An isoleucine just ahead of the glycine-rich C-terminus marks the site on this target, a MoaD family protein from Synergistales. Beside that tail lies a sheet bearing phenylalanines and leucines, and the starting binder lays two helices across it. All structures and binding effects here are computed, with a model scoring each interface, and none is measured.

Target: MKVLFFATFRELAGRREDQAEASTVRELLEVLSRRYGRSFHDAVLKDGAMSDQVIVLVNGHHVAHLDGEETRLNPDDQVSIFPVIGGG

Starting binder: DSSEEEEEEIEDILDKLYEKFSKLMKAIKKLVEKASDKKDGKSKSEILKIISKIIQEAFIKEVQKVFN

In silico complex, binder last:
């Protein structure tokens, strides 16, 4: 699927977008963490689970309004990754 | 009508939306810090967490309009 990076995630990934395949949002974050390294990993994952410091949208829908990190992904999906707004 | 052109437009819109809501949150944070009594720092932090959640939900709603 298509993955779009925004704000600090563009610097962490070194690009504005990528193509990746995964069955769930959590698996996608794991795949991307392996591609981009420790700094990306620590921004999106905590203790093996999706961080509360990242906004993940699937086709414009926040995953918390879906199945969270276990939200299933299809090849036609577009995933957008942002830092939380106002995070301390 | 290319999908590449549509993707660039969506990307640009999402950039502008995120920046708008982030700047709004930053401005609200400054106002809350100025208006709040310094006696209760935990109350400030709790108020800002509530506002941040509201701002983030508003951002998400605007993004959903882009995909519809």
């Amino acid at each position: 699927m298509k993955v779009l990076f925004f704000a600090t995630f563009r610097e962490l990934a070194g690009r504005r977008e990528d193509q990746a395949e995964a069955s769930t949002v959590r698996e996608l974050l794991e795949v991307l963490s392996r591609r981009y390294g420790r700094s990306f990993h620590d921004a999106v994952l905590k203790d093996g689970a999706m961080s509360d410091q990242v906004i993940v949208l699937v086709n414009g829908h926040h995953v918390a309004h879906l199945d969270g990190e276990e939200t299933r992904l299809n090849p036609d999906d577009q995933v957008s990754i942002f830092p939380v707004i106002g995070g301390g | 009508d290319s999908s590449e052109e549509e993707e660039e437009e969506i990307e640009d819109i999402l950039d502008k939306l995120y920046e708008k809501f982030s700047k709004l949150m930053k401005a609200i944070k400054k106002l809350v810090e100025k208006a709040s009594d310094k006696k209760d720092g935990k109350s400030k932090s709790e108020i800002l967490k509530i506002i941040s959640k509201i701002i983030q939900e508003a951002f998400i709603k605007e993004v959903q309009k882009v995909f519809n």

Each mutant is built on the working design, the best so far, and compared with it. Replacements are always in the binder.

## Mutant 1

The combination p.Ile10Gln + p.Gln56Asn + p.Asn68Gln is predicted to boost binding. On helix 1, binder Gln10 gains a hydrogen bond to target Gln78. On helix 2, the shorter Asn56 keeps the hydrogen bond to the target's Ile85 backbone and packs against that residue instead of target Ile55 and Val84. Binder residue 68 makes no lasting contact. No single replacement can take the credit, and all three are carried forward.

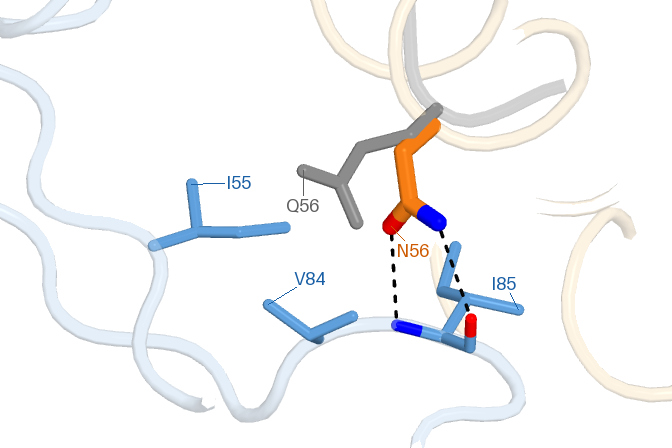
Replacement p.Gln56Asn beside target Ile55, Val84 and Ile85, with the old side chain gray, the new one orange and target residues blue. These views use one predicted model apiece and draw its polar contacts as dashes; only those that persist from model to model count as bonds in the text.

## Mutant 2

Predicted affinity is essentially unchanged by p.Glu11Met + p.Ser36Ala + p.Lys44Leu. Binder position 11, on helix 1, exchanges its salt bridge to target Arg16 for broader packing against target Leu4, Phe6 and Arg16. The other two positions lie off the interface, and nothing is kept.

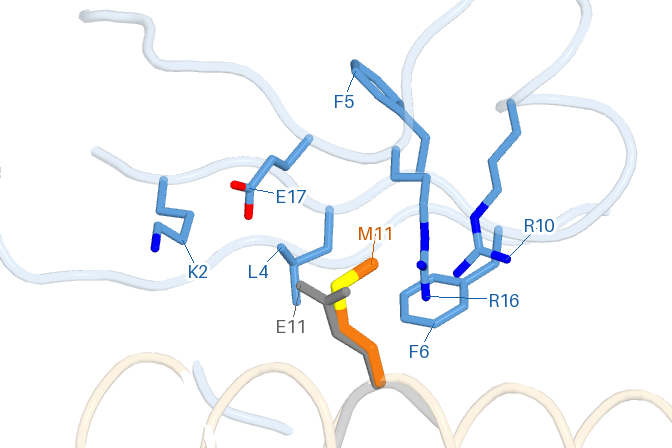
Replacement p.Glu11Met among target Leu4, Phe6, Arg16 and Glu17.

## Mutant 3

With p.Asn56Arg + p.Glu57Ile + p.Phe59Asn, predicted affinity decreases sharply. The binder can no longer be placed reliably, so its new contacts are unknown. Binder Phe59 normally covers target Ile55, Phe82 and Ile85, and a small amide probably serves that hydrophobic patch poorly, though arginine at 56 may also interfere.

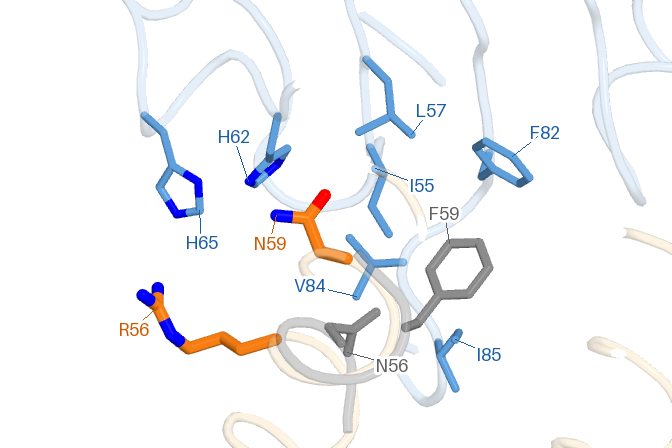
Replacements p.Phe59Asn + p.Asn56Arg, laid onto the working design's pose near target Ile55, Phe82 and Ile85.

## Mutant 4

The set p.Lys29Tyr + p.Ile55Glu + p.Asn56Phe + p.Phe67Gln is predicted to be strongly deleterious. Binder Glu55 loses the packing against target Ile85, and the ring of binder Phe56 cannot hydrogen-bond to that backbone. New hydrogen bonds, from binder Tyr29 to target Ile85 and from binder Gln67 to target Gly60 and Ser80, apparently fail to compensate.

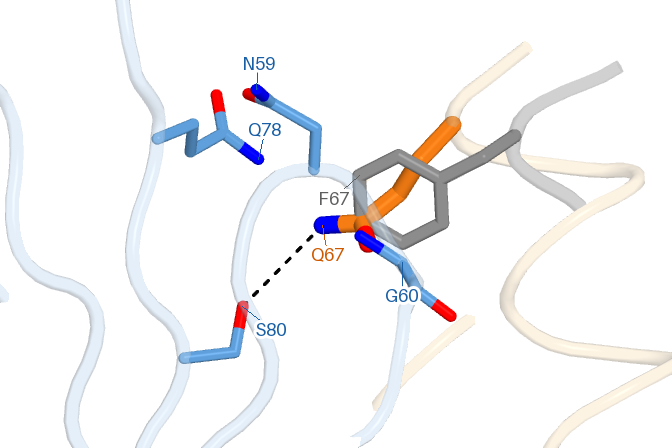
Replacement p.Phe67Gln beside target Asn59, Gly60, Gln78 and Ser80.

## Mutant 5

Alone, p.Glu11Met is predicted to be neutral. Methionine adds packing against target Phe6 and removes a negative charge near target Glu17, but gives up the salt bridge to target Arg16. These effects plausibly cancel, and the working design stays.

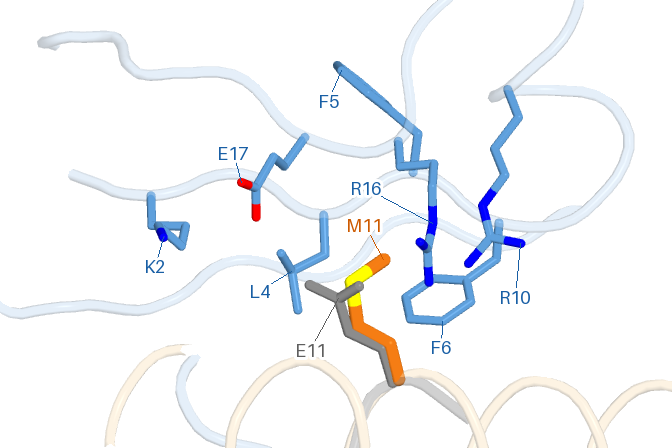
Replacement p.Glu11Met facing target Leu4, Phe6, Arg16 and Glu17.

## Mutant 6

By the score, p.Phe21Leu + p.Ser22Phe + p.Glu57Asp + p.Gln64Ser is about level with the working design. These binder positions at most graze the target, before and after, which probably explains their tolerance despite some shifts in other contacts. None is retained.

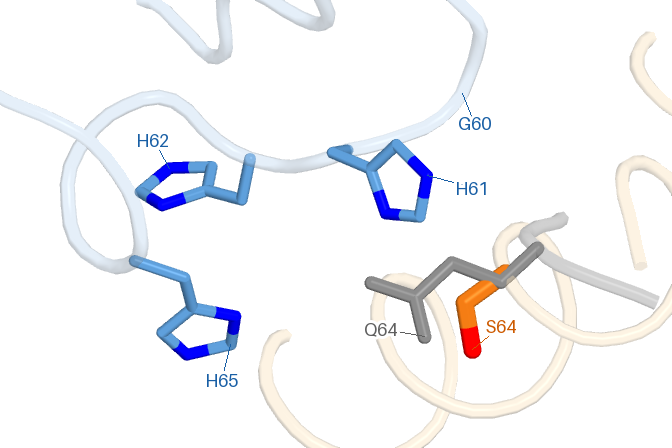
Replacement p.Gln64Ser near target Gly60, His61, His62 and His65.

## Mutant 7

Together, p.Gln10Phe + p.Tyr18Glu + p.Phe59Ile are predicted to diminish binding greatly. No trustworthy complex emerges. In the working design, Tyr18 on helix 1 lies against target Ala7, Phe82, Pro83 and Ile85 and hydrogen-bonds to the Pro83 backbone. Putting a charge there while removing the ring at binder position 59 probably dismantles the hydrophobic centre of the interface.

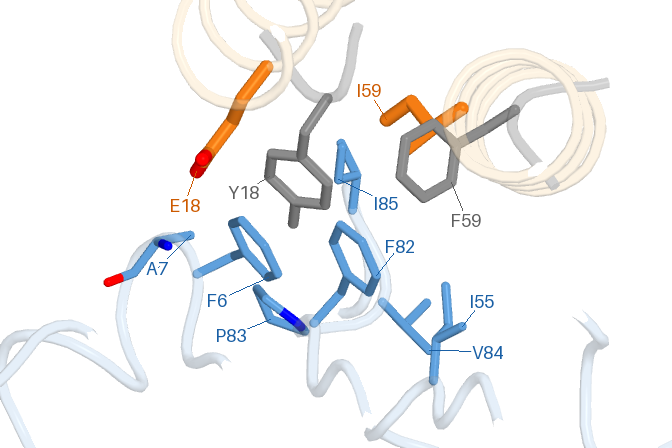
Replacements p.Tyr18Glu + p.Phe59Ile with target Ala7, Ile55, Phe82, Pro83 and Ile85.

## Mutant 8

Predicted affinity holds steady with p.Met25His. Histidine preserves this helix 1 position's contact with target Ile85 and also reaches target Gly86. The extra contact seems to add little, so methionine remains.

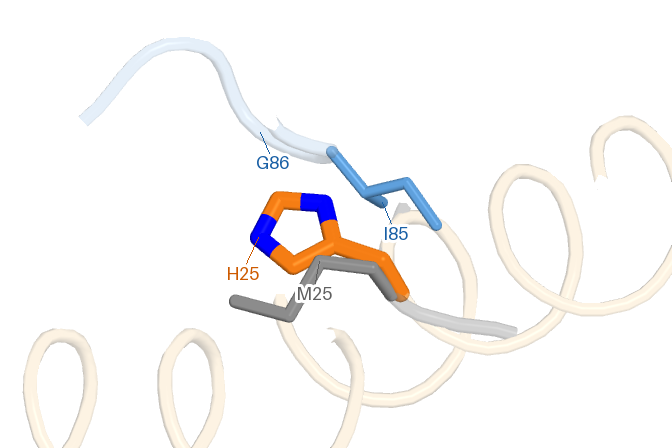
Replacement p.Met25His beside target Ile85 and Gly86.

## Mutant 9

The mutant p.Glu11Met + p.Met25Leu + p.Phe59Ala + p.Phe67Leu is far inferior by the score. Binder Ala59 no longer reaches target Ile55 or Phe82, and binder Leu67 only brushes the surface, while binder Leu25 still meets target Ile85. Since p.Glu11Met alone is neutral, the two missing rings are the likeliest cause.

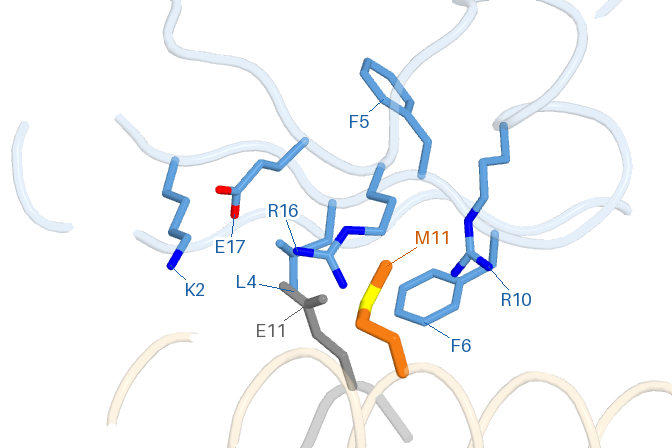
Replacement p.Glu11Met with target Leu4, Phe6 and Arg16.

## Mutant 10

The single replacement p.Ser52Arg is predicted to be neutral. This helix 2 position moves its hydrogen bond from the backbone of target Ile85 to that of Gly86, where it also packs. It looks like an even trade and is not adopted.

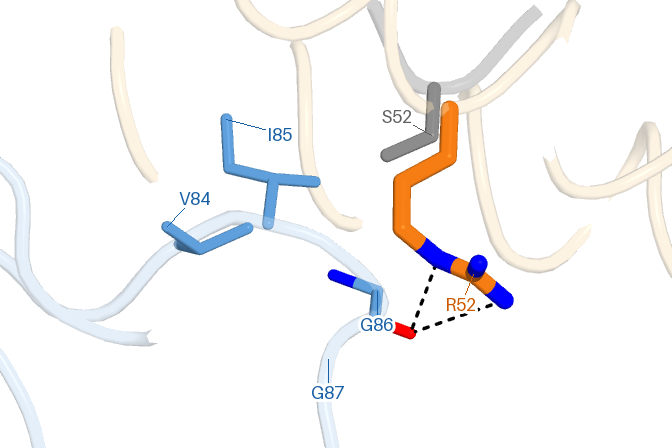
Replacement p.Ser52Arg along target Val84, Ile85, Gly86 and Gly87.

## Mutant 11

Predicted affinity is much lower for p.Asp15Tyr + p.Tyr18Leu + p.Asn56Leu. Binder position 15 loses its salt bridges to target Arg10 and Arg16, and the two leucines cannot supply the hydrogen bonds to the backbone of target Pro83 and Ile85. All three new side chains still pack, suggesting that hydrophobic contact cannot stand in for these polar links.

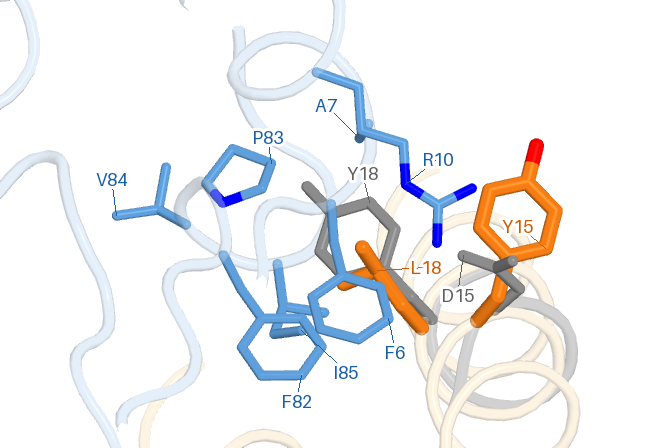
Replacements p.Tyr18Leu + p.Asp15Tyr near target Phe6, Arg10, Phe82 and Pro83.

## Mutant 12

With p.Leu14Ala, predicted affinity increases. Alanine on helix 1 still touches target Phe6 and Phe82, and those rings now also meet binder Glu11 and Val63, respectively. The smaller side chain may let the helices settle better onto the sheet, although binder Gln10 loses its hydrogen bond to target Gln78. Ala14 joins the working design.

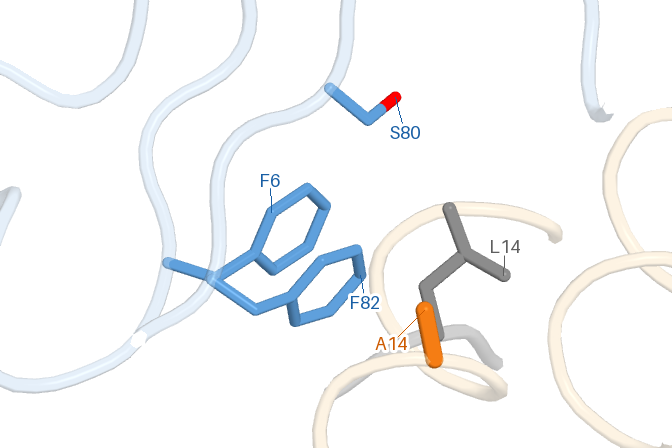
Replacement p.Leu14Ala over target Phe6, Ser80 and Phe82.

## Mutant 13

The replacement p.Glu11Asp is predicted to diminish binding. One methylene shorter, aspartate loses the packing against target Leu4 and Phe6 yet keeps its charge near target Glu17. Reach therefore seems to matter here, and glutamate stays.

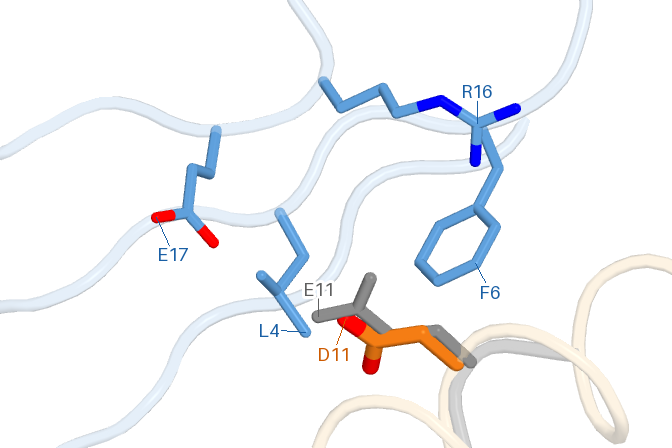
Replacement p.Glu11Asp beside target Leu4, Phe6, Arg16 and Glu17.

## Mutant 14

On the Ala14 background, p.Ser52Arg leaves predicted affinity about the same. The serine now only skims target Ile85, whereas arginine packs against target Gly86 and hydrogen-bonds to its backbone. The contacts do not explain why this brings no gain, and serine stays.

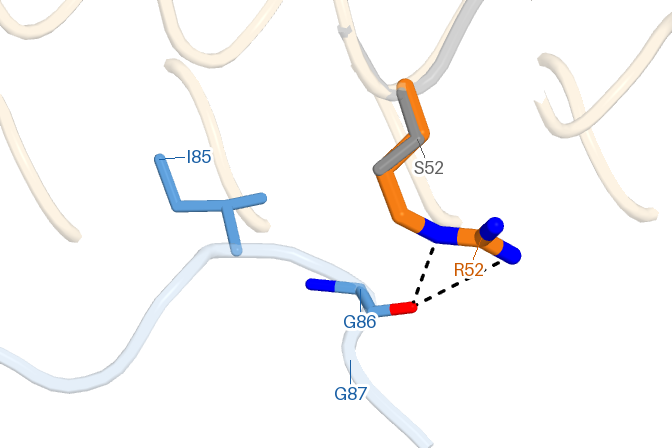
Replacement p.Ser52Arg near target Ile85, Gly86 and Gly87.

## Mutant 15

Combining p.Asn56His + p.Phe59Leu + p.Ile60Met + p.Phe67Glu is predicted to be highly deleterious. The binding mode becomes uncertain. All four original helix 2 residues contact the target, with Ile60 against target Ile55 and His62, and binder Phe67 now against target Leu4, Phe6 and Leu57. Glutamate probably suits that last patch badly, but the effects cannot be separated.

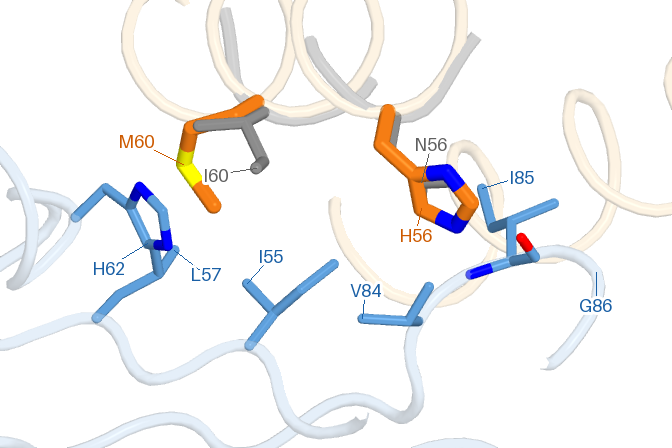
Replacements p.Asn56His + p.Ile60Met, laid onto the working design's pose near target Ile55, His62 and Ile85.

## Mutant 16

For p.Asp15Ala + p.Tyr18His + p.Phe67Gly, predicted affinity is lower. Binder Ala15 forfeits the salt bridges to target Arg10 and Arg16, and binder Gly67 leaves the sheet. Histidine keeps most of the tyrosine's packing and its hydrogen bond to target Pro83, perhaps explaining why the drop is smaller than in the other mutants that replace binder Tyr18.

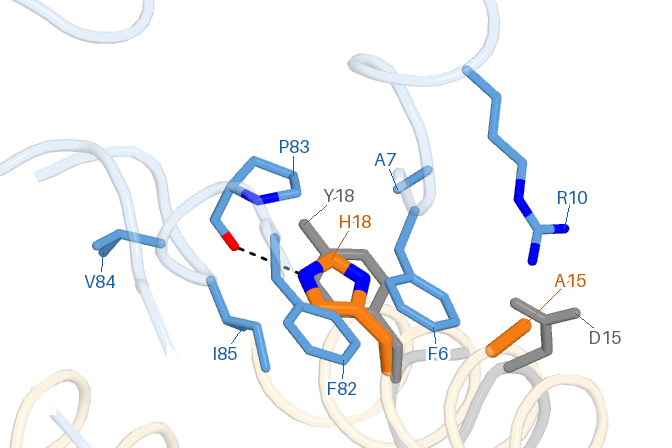
Replacements p.Tyr18His + p.Asp15Ala with target Phe6, Arg10, Phe82, Pro83 and Ile85.

## Mutant 17

Predicted affinity decreases steeply with p.Ala14Gly + p.Asn56Gln + p.Gln64Leu. Binder Gly14 scarcely reaches target Phe6 and Phe82 and may loosen its helix. Binder Gln56 still hydrogen-bonds to target Ile85, but the bonds from binder positions 64 and 18 to the backbone of target His62 and Pro83 disappear. Several losses probably add up.

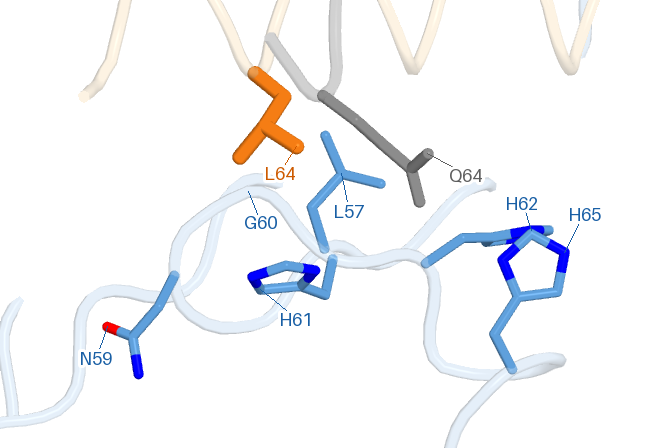
Replacement p.Gln64Leu beside target Gly60, His61 and His62.

## Mutant 18

The set p.Glu7Gln + p.Glu11Trp + p.Asn56Trp + p.Phe67Thr is markedly inferior by the score. Binder Trp56 rests on target Ile55 and His62 instead of bonding to the tail, and binder Thr67 loses the sheet. Salt bridges to target Lys2 and Arg16 also go. Binder Trp11 retains its packing, apparently without offsetting these losses.

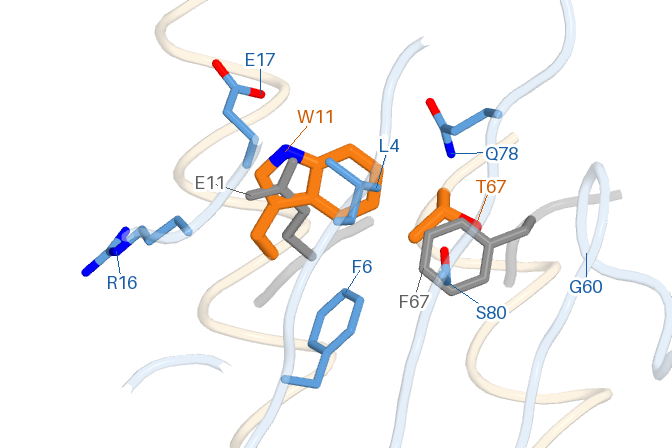
Replacements p.Glu11Trp + p.Phe67Thr near target Leu4, Phe6, Arg16 and Gly60.

## Mutant 19

The combination p.Ser2Pro + p.Glu7Thr + p.Glu11Met + p.Ser52Arg is predicted to be beneficial. Binder Thr7 trades a salt bridge with target Lys2 for packing against target Leu4. Binder Met11 covers target Leu4, Phe6 and Arg16, while binder Asp12 gains a salt bridge to that arginine. Binder Arg52 bonds to target Gly86, and binder Pro2 just grazes target Gln78. Since Met11 and Arg52 are each neutral in earlier backgrounds, the gain may come from the other replacements or from the combination. All four are kept.

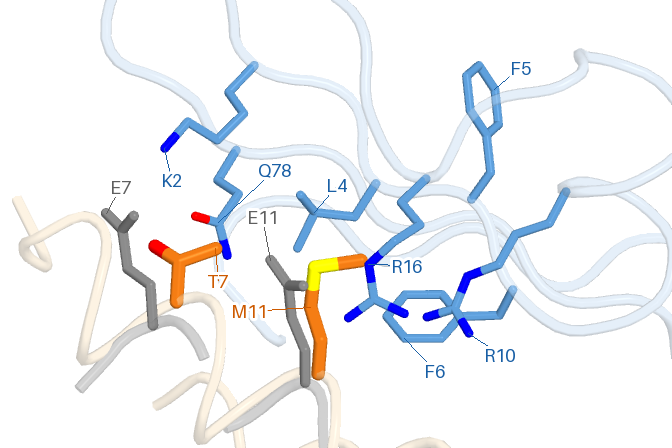
Replacements p.Glu11Met + p.Glu7Thr among target Lys2, Leu4, Phe6 and Arg16.

## What the target wants

Mutant 19 is the best design overall, with predicted affinity far higher than the start and a confidently modelled interface. It carries p.Ser2Pro + p.Glu7Thr + p.Ile10Gln + p.Glu11Met + p.Leu14Ala + p.Ser52Arg + p.Gln56Asn + p.Asn68Gln.

Final binder: DPSEEETEEQMDIADKLYEKFSKLMKAIKKLVEKASDKKDGKSKSEILKIIRKIINEAFIKEVQKVFQ

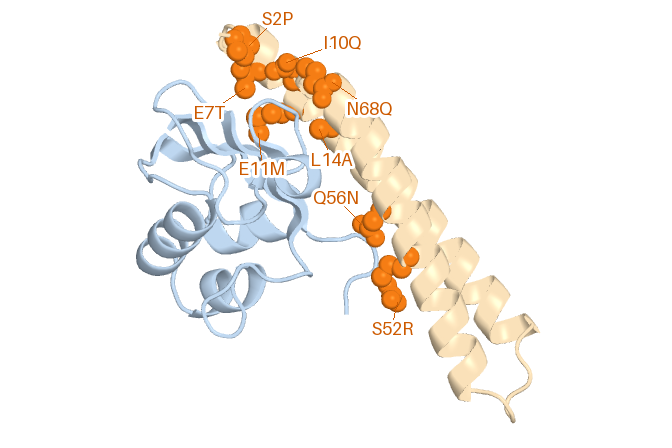
The whole final complex, with the target pale blue, the binder pale orange and side chains that differ from the start as orange spheres.

The predictions favor aromatic binder residues over the target's hydrophobic surface: Tyr18 and Phe59 around target Phe82 and Ile85, and binder Phe67 on the sheet. They also favor hydrogen bonds from binder Tyr18 and Asn56 to the backbone of target Pro83 and Ile85, and acidic binder residues at 12 and 15 facing target Arg16 and Arg10. These preferences are inferred from contacts and combined replacements.

Single replacements speak more directly. Binder position 14 does better with alanine than leucine, and position 11 prefers the reach of glutamate or methionine to aspartate, while 25 and 52 tolerate the alternatives tried. The predictions argue against shrinking the aromatic residues or giving them a charge, placing bulky or purely hydrophobic groups at 56, and, more tentatively, trimming position 14 all the way to glycine.